The binder covers a mostly helical face of a bacterial DUF2383 domain-containing protein. At its centre is a patch of aromatic side chains and alanines, with polar and charged residues around the rim.

Target sequence: MTNSNLSSGSTDDSTNIGGRSDEATRQLNSFLRGEISAAETYRMAIEKVSDADKSHAANLGLLREIQAEHGRAAQAIRDRIRELGGEPSDSSGAWGAWAKFTQGTANLFGDASSLKSLKEGEEHGLKDYQEGLDDIDATSADLVSNQLIPAQQRHINLLDQLINSVGRA

Starting binder, a 75-residue minibinder: MSEAERLAAARRLIEEIEAILEAFIDDPASIRRGPERERFRELLAQIDALLSPEEQRKLTKEERVAVELARRLVQ

Here is the predicted structure of the unmutated complex.
């Protein structure tokens, strides 16, 4: 069948091509860029945390574990995009610009302020997942709802605990 | 303009914000020291004229992050 192609296929405007798979891929790539940025943000924060503060030294292991979870989340999303026939993004997009900007200001250094910045990033990521669920296919929504959202909430809770422990100085 | 037309127009302005942020990905804070800061002020003013705060919630989260970063860079 040589689709009437060139022009048309009368029905071929956006619907076949821009169908649920294309929309889902675009939204999953936005999630992926968020996870890429999150992993980069944790790497930068870990590099800047002072090792002289024993409280921060003990916290570095936990931050590295969260960073690794973001790396695995990025991989899971990349794999899902490929299953849909899409191409995973390599860019961190606006999320990456955000991460670089927060590193370039003073709020990434070595105290409750640094941990609060990481928590803000996790809250943005949680909102991104929650708001984007309607834009992805059911299988992808299961991944996001059952694995990625709970992980974001767990990271927020852990960061709250760390912020409280640092604030007690 | 309809809401859909205003959203589409605002999204084109956000695409320019995103392109500038990408061009400066290695040091976004340097935007403050160049002409892009004033361009961001212009783009943000146009976005705010097109969309109420409530309507801006219909943008994707990534689009809203781009807008928020631009606001911080023009301060």

None of these binders has been made or assayed; the structures and the effects on binding are all computed.

The binder's fifth helix lays Val65, Glu68, Leu69, Arg72 and Leu73 along the target's Trp95, Trp98 and Phe101. On the same helix, Lys61, Glu62 and Arg64 reach the polar rim. A second binder segment, from Leu21 to Arg32, covers target Gly96, Ala97, Lys100 and Phe101. A script picks the changes, and each mutant is built on the running best and compared with it.

## Mutant 1: position 21

The predicted call for Leu21Ile is that binding is down. Binder Leu21, in the first helix, rests against target Ala97, whereas the mutant cannot be docked with confidence. Isoleucine is just as hydrophobic but branches next to the backbone, so shape probably matters against this small target residue. The starting design stays.

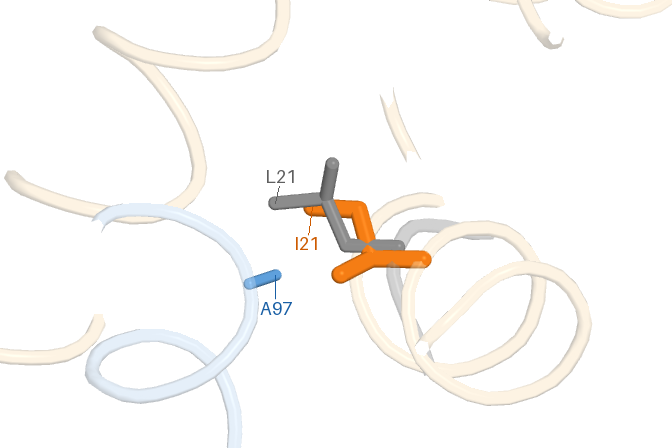
Leu21Ile beside target Ala97, with the old side chain gray, the new one orange and the target blue. In every panel, a dashed line is a polar contact in that particular model; the text follows the consensus of the predictions, so the two can differ.

## Mutant 2: positions 61 and 62

Judged against the running best, the Lys61Phe, Glu62Gln mutant has a looser predicted hold. Binder Lys61 lies against target Trp95, His124 and Asp128 and hydrogen-bonds to the histidine. Binder Glu62 touches Trp95, forms a salt bridge with Arg33, and hydrogen-bonds to Ser30 and the Ala94 backbone. The mutant has no reliable placement. Glutamine cannot keep a salt bridge, nor phenylalanine a side-chain hydrogen bond, so either could be responsible. Neither is kept.

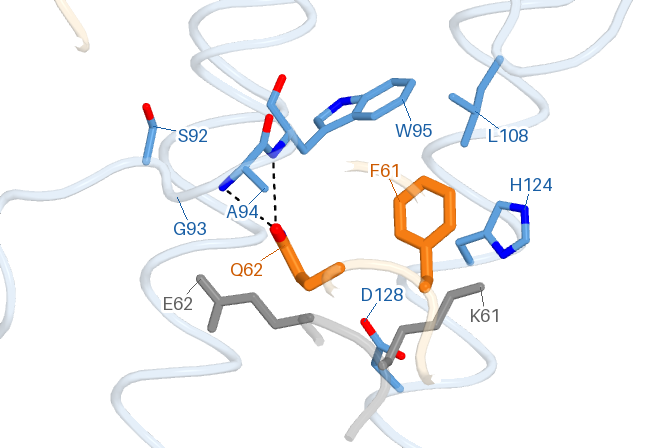
Lys61Phe and Glu62Gln near target Ala94, Trp95, His124 and Asp128.

## Mutant 3: position 61

Lys61Leu is classed by the prediction as affinity-enhancing. Leucine keeps the packing on target Trp95 and Asp128 and touches Lys127 in place of His124. The hydrogen bond to His124 goes, as does the one from binder Glu62 to the Ala94 backbone, and binder Arg64 now sits near the like-charged Lys127. Plausibly, a compact hydrophobic group on the tryptophan and the removal of lysine's charge outweigh these costs. This mutant becomes the running best.

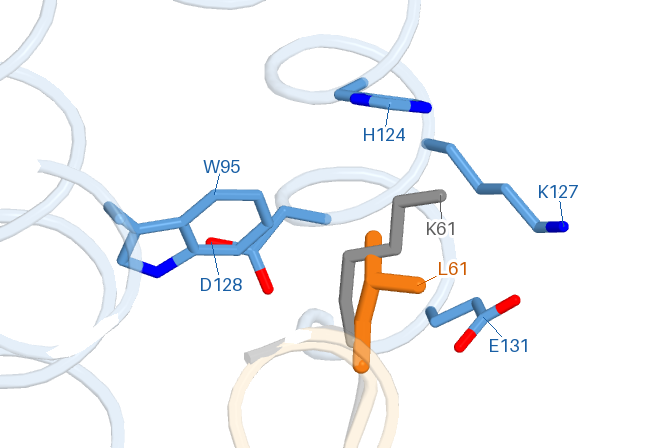
Lys61Leu among target Trp95, His124, Lys127 and Asp128.

## Mutant 4: positions 47, 61, 65 and 73

In silico, Ile47Val, Leu61Gln, Val65Tyr and Leu73Ile together should lower affinity sharply. Binder position 47 stays clear of the target. Gln61 keeps target Trp95 and trades Lys127 and Asp128 for hydrogen bonds to His124. Tyr65 still meets Trp95 and Trp98, and Ile73 still meets Phe101. The contacts hardly explain so large a drop, though tyrosine may be too bulky for valine's place. The set is dropped.

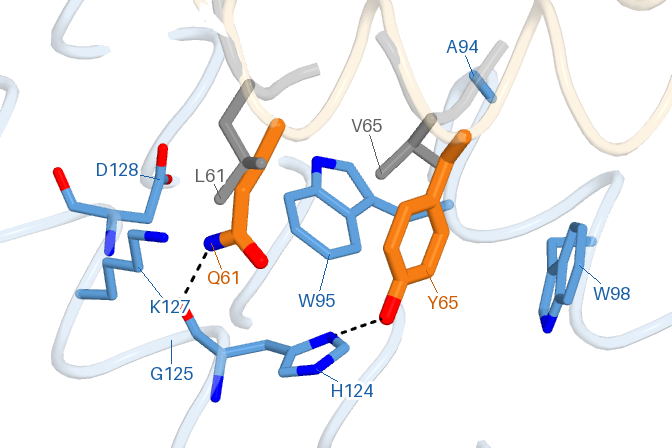
Leu61Gln and Val65Tyr with target Trp95, Trp98 and His124.

## Mutant 5: position 66

For Ala66Ser, the computed call is that binding is about flat. Alanine and serine alike only graze target Ala94, so a small polar group seems tolerated at this spot on the binder's fifth helix. Elsewhere, binder Glu22 picks up a hydrogen bond to target Ser91, with no evident benefit. Ala66 stays.

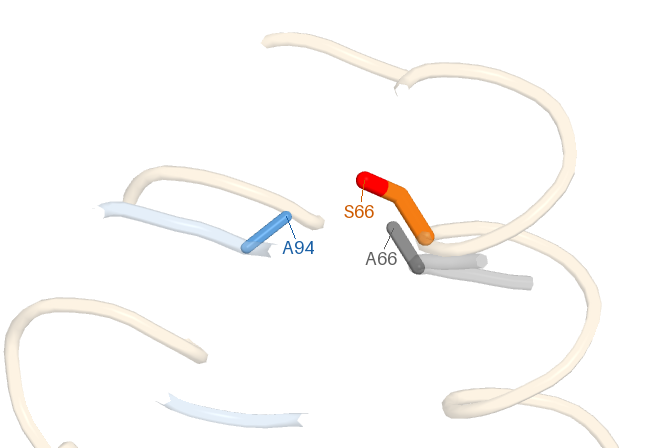
Ala66Ser beside target Ala94.

## Mutant 6: positions 21, 25, 28 and 64

With Leu21Val, Ile25Glu, Pro28Lys and Arg64Asn, the modelled hold is far looser than that of the running best. Binder Leu21, Ile25 and Pro28 form a nonpolar cover over target Ala97, and Arg64 pairs with target Glu131. The changes shrink or charge that cover and remove the salt bridge, and no dependable complex emerges. Their separate costs are unknown, and all are discarded.

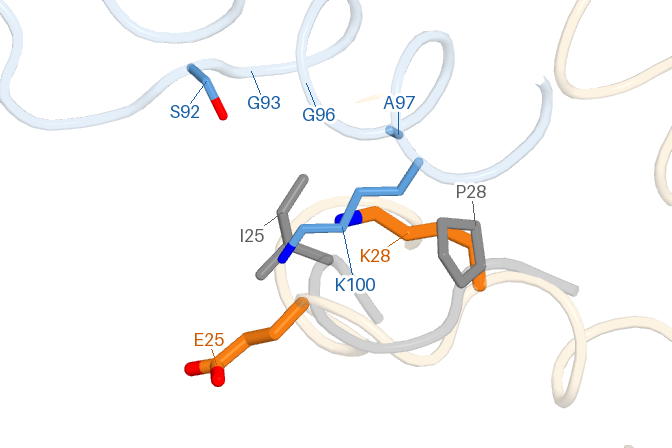
Ile25Glu and Pro28Lys, laid onto the earlier design's pose, near target Gly96, Ala97 and Lys100.

## Mutant 7: positions 26, 29, 61 and 64

The combination of Asp26Ser, Ala29Thr, Leu61Ser and Arg64Val is predicted to be strongly affinity-reducing. In the running best, binder Asp26 can pair with target Lys100, Ala29 touches Phe101, Leu61 covers Trp95, and Arg64 pairs with Glu131. The mutant's position on the target is uncertain. Giving up both ion pairs along with leucine's bulk is a likely explanation, though no change is isolated. None carries forward.

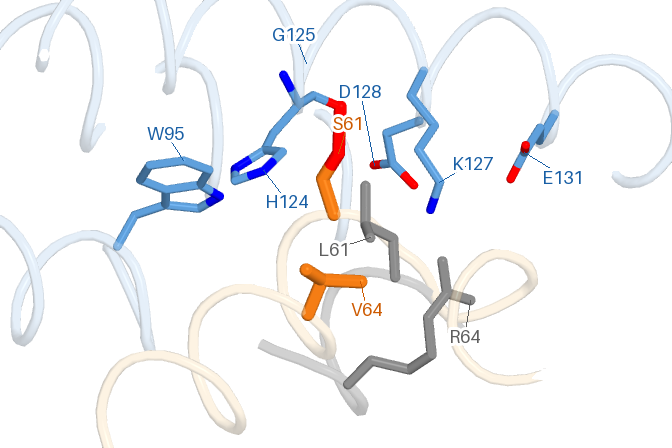
Leu61Ser and Arg64Val with target Trp95, Lys127, Asp128 and Glu131.

## Mutant 8: position 61

By calculation, Leu61Phe should lower affinity a great deal. The ring retains leucine's partners, target Trp95, Lys127 and Asp128, and also reaches His124 and Glu131. Touching more is evidently not enough: a rigid, nonpolar ring probably crowds this site and shields charged groups without offering them a partner. Leu61 stays.

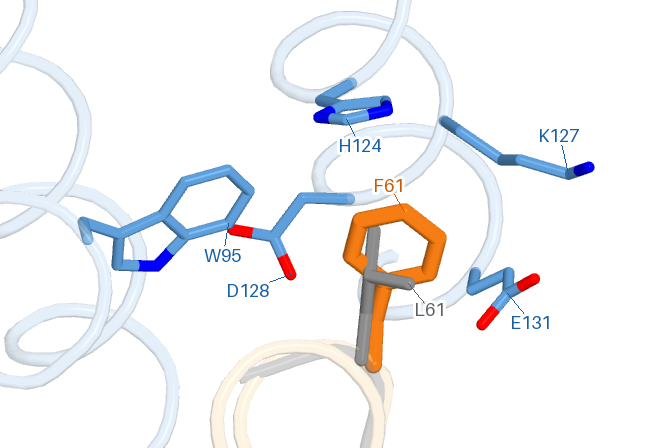
Leu61Phe among target Trp95, His124, Lys127, Asp128 and Glu131.

## Mutant 9: positions 22, 61, 65 and 69

The call for Glu22His, Leu61Ile, Val65Ile and Leu69Met is that predicted binding is far down. Binder Glu22 only brushes target Ser91 and Gly93, but the others sit on the aromatic patch: Leu61 on Trp95, Val65 on Trp95 and Trp98, and Leu69 on Ala97, Trp98 and Phe101. The mutant gives no trustworthy arrangement. Reshaping these neighbours at once may spoil the fit, but which matters is unclear. The running best stands.

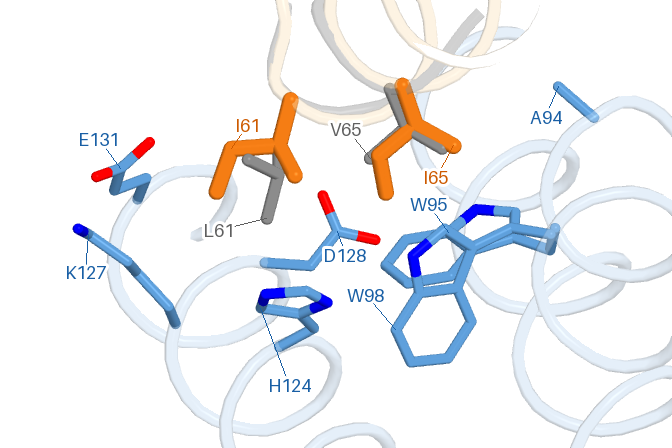
Leu61Ile and Val65Ile with target Trp95, Trp98 and His124.

## Mutant 10: position 61

Set against the running best, Leu61His has a looser computed hold. Histidine keeps target Trp95 and Asp128, exchanges Lys127 for His124, and hydrogen-bonds to Asp128. That polar pairing may be why it suffers less than phenylalanine, but a ring again seems to suit the site poorly. Leucine is retained.

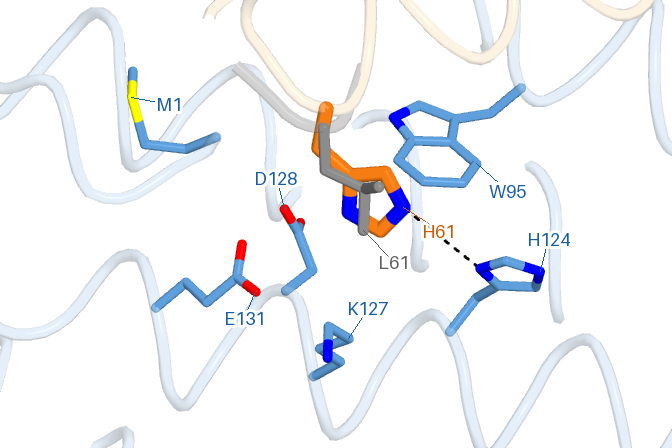
Leu61His near target Trp95, His124 and Asp128.

## Mutant 11: positions 14 and 65

Ile14Val with Val65Ile falls in the affinity-enhancing class, by prediction. Binder position 14, in the first helix, has no lasting contact with the target before or after. Ile65 meets the same Trp95 and Trp98 as valine, and binder Glu22 gains a hydrogen bond to target Ser91. Isoleucine's extra carbon may fill the space against the tryptophans better, but an indirect effect of Val14 cannot be excluded. Both enter the running best.

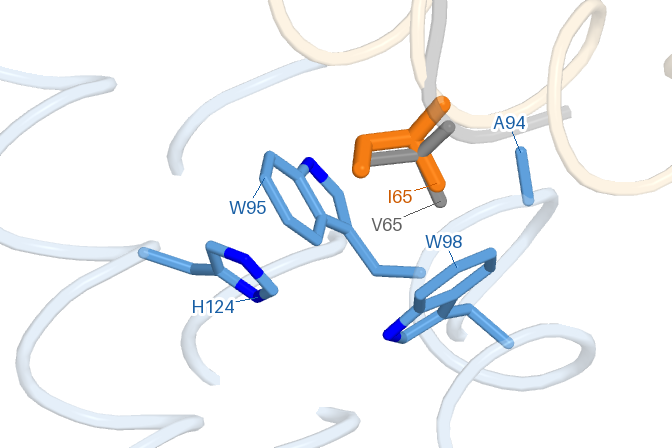
Val65Ile against target Trp95 and Trp98.

## Mutant 12: positions 61, 66, 69 and 73

In silico, Leu61Arg, Ala66Leu, Leu69Met and Leu73Tyr should cut affinity severely. The original binder residues face target Trp95, Ala94, Trp98 and Phe101, respectively, and the mutant finds no convincing position. Arginine would bring positive charge near target Lys127, while leucine and tyrosine add bulk along the contact helix. Any of these could contribute, and the set is left behind.

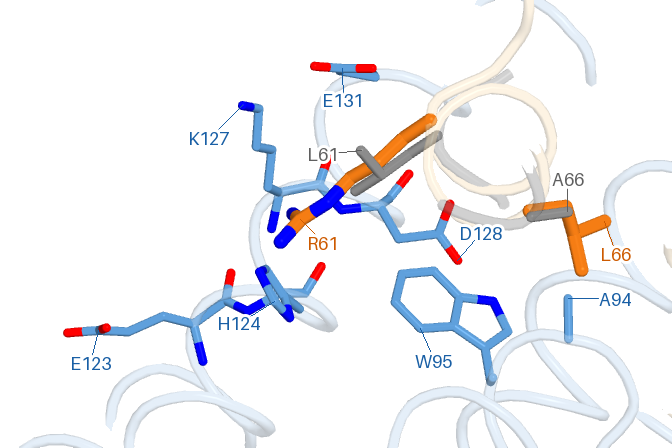
Leu61Arg and Ala66Leu, laid onto the earlier design's pose, near target Ala94, Trp95 and Lys127.

## Mutant 13: position 61

The modelled call for Leu61Glu is that binding is essentially flat. Glutamate keeps the packing on target Trp95, Lys127 and Asp128 and hydrogen-bonds to His124, which binder Ile65 now touches too. It also lies near the like-charged target Glu131, so gains and costs may cancel. The site evidently does not require a hydrophobic residue, but Leu61 remains.

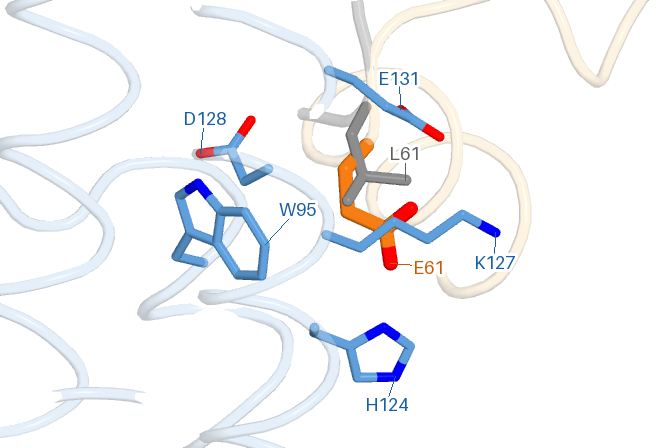
Leu61Glu among target Trp95, His124, Lys127, Asp128 and Glu131.

## Mutant 14: positions 62 and 72

Compared with the running best, Glu62Val with Arg72Lys has a much looser predicted hold. Binder Glu62 hydrogen-bonds to target Ser30, pairs with Arg33 and touches Trp95, while Arg72 lies on Trp98 and Phe101. No credible complex is found for the mutant. Valine cannot make those polar bonds, and lysine lacks the flat guanidinium group that suits aromatic rings; either loss may count. Both are rejected.

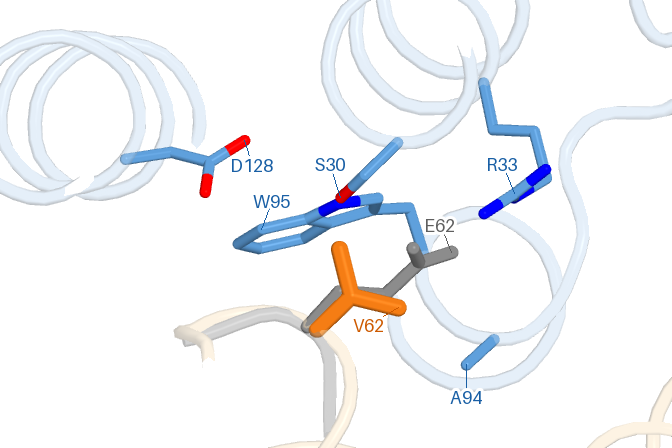
Glu62Val, laid onto the earlier design's pose, near target Ser30, Arg33 and Trp95.

## Mutant 15: positions 7, 24, 26 and 63

The computed classification for Leu7Ile, Phe24His, Asp26Pro and Glu63Met is affinity-enhancing. Binder positions 7, 24 and 63 make no sustained target contact before or after, and loop position 26 only skims target Lys100 as either aspartate or proline. Nearby, binder Glu22 now packs against target Gly93, and Pro28 reaches Phe101. Proline may stiffen the loop and seat this segment better, but the credit belongs to the group. All four join the running best.

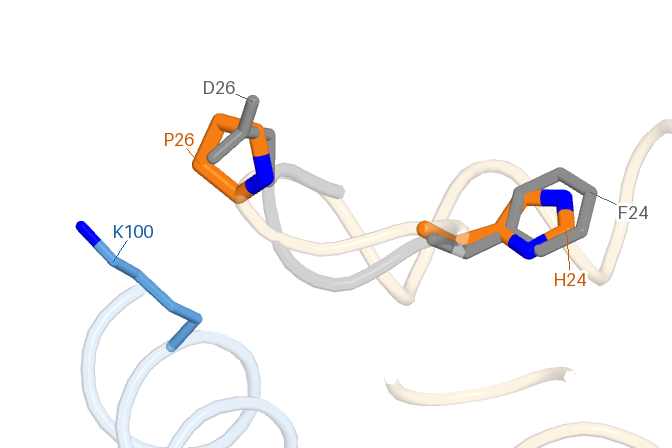
Asp26Pro and Phe24His, with target Lys100.

## Mutant 16: positions 21, 26, 62 and 65

Leu21Asn, Pro26Gln, Glu62Phe and Ile65Leu should, in silico, lower affinity greatly. The changes put a polar group where the binder covers target Ala97, loosen the loop by Lys100, remove the partner of Ser30 and Arg33, and reshape the side chain on Trp95 and Trp98. The mutant cannot be placed reliably, and with both binder segments altered, no single cause stands out. None is adopted.

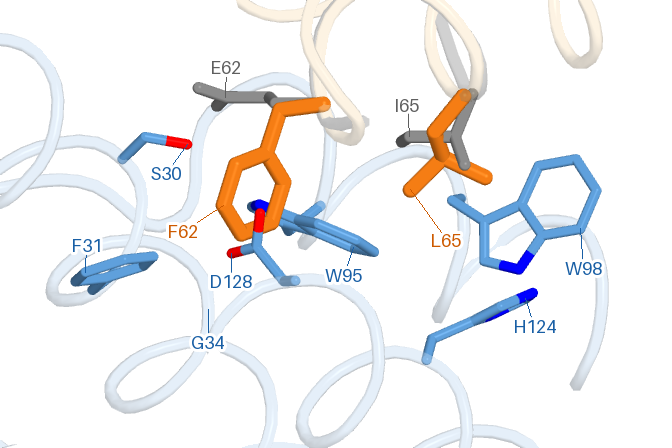
Glu62Phe and Ile65Leu, laid onto the earlier design's pose, near target Ser30, Trp95 and Trp98.

## Mutant 17: positions 65 and 66

For Ile65Leu with Ala66Leu, the call is that predicted binding is steeply down. Binder Ile65 sits on target Trp95 and Trp98, and Ala66 grazes Ala94; the mutant's docking is uncertain. Leucine may branch in the wrong place at 65 or be too large at 66, and neither is tried alone. The running best is unchanged.

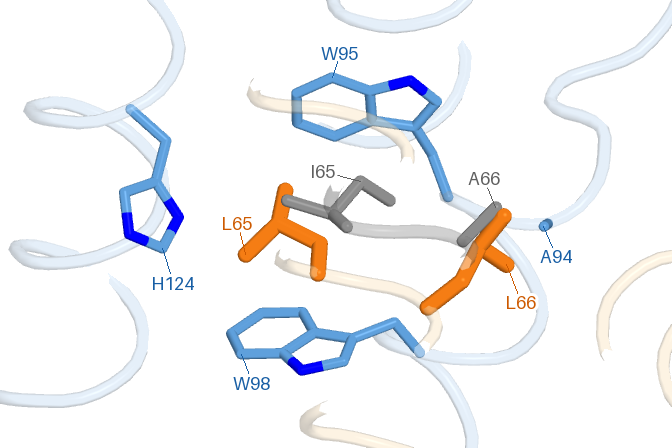
Ile65Leu and Ala66Leu near target Ala94, Trp95 and Trp98.

## What the target wants

The overall best is mutant 15, which carries Leu7Ile, Ile14Val, Phe24His, Asp26Pro, Lys61Leu, Glu63Met and Val65Ile. It has a confidently modelled interface and is predicted to bind far better than the start.

Final binder: MSEAERIAAARRLVEEIEAILEAHIPDPASIRRGPERERFRELLAQIDALLSPEEQRKLTLEMRIAVELARRLVQ

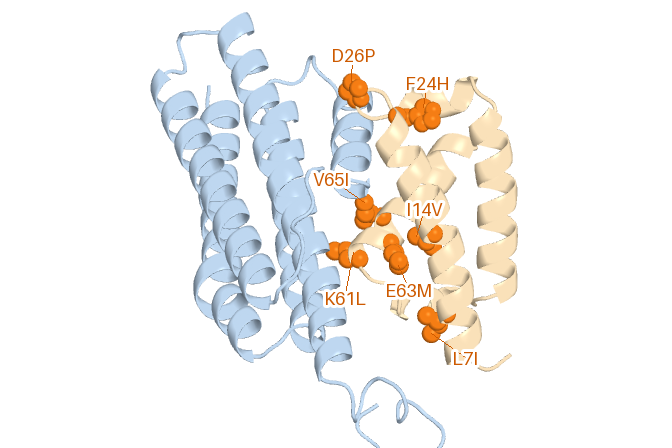
The whole final complex, with the target pale blue, the binder pale orange and the side chains that differ from the start as orange spheres.

The predictions favor close, moderately sized hydrophobic packing on target Trp95, Trp98 and Phe101. The binder supplies it through Leu61, Ile65, Leu69 and Leu73, flanked by Glu68 and Arg72, with Ala29 and Arg32 also on Phe101. Over target Ala97, they favor the nonpolar cover of Leu21, Ile25 and Pro28, where even isoleucine at 21 costs predicted binding.

At binder position 61, leucine does better than lysine and glutamate about matches leucine, while rings are best avoided despite their new contacts. Isoleucine at 65 and proline at 26 are favored, though only in combination with other changes. Position 66 accepts alanine or serine, and both mutants with leucine there fare badly.

On the rim, the predictions favor keeping binder Glu62 against target Ser30 and Arg33, and binder Arg64 against target Glu131. Every mutant replacing either loses predicted affinity, although each carries other changes too. The designs to avoid are those that crowd the aromatic patch, put charged or polar groups over Ala97, or give up these salt bridges.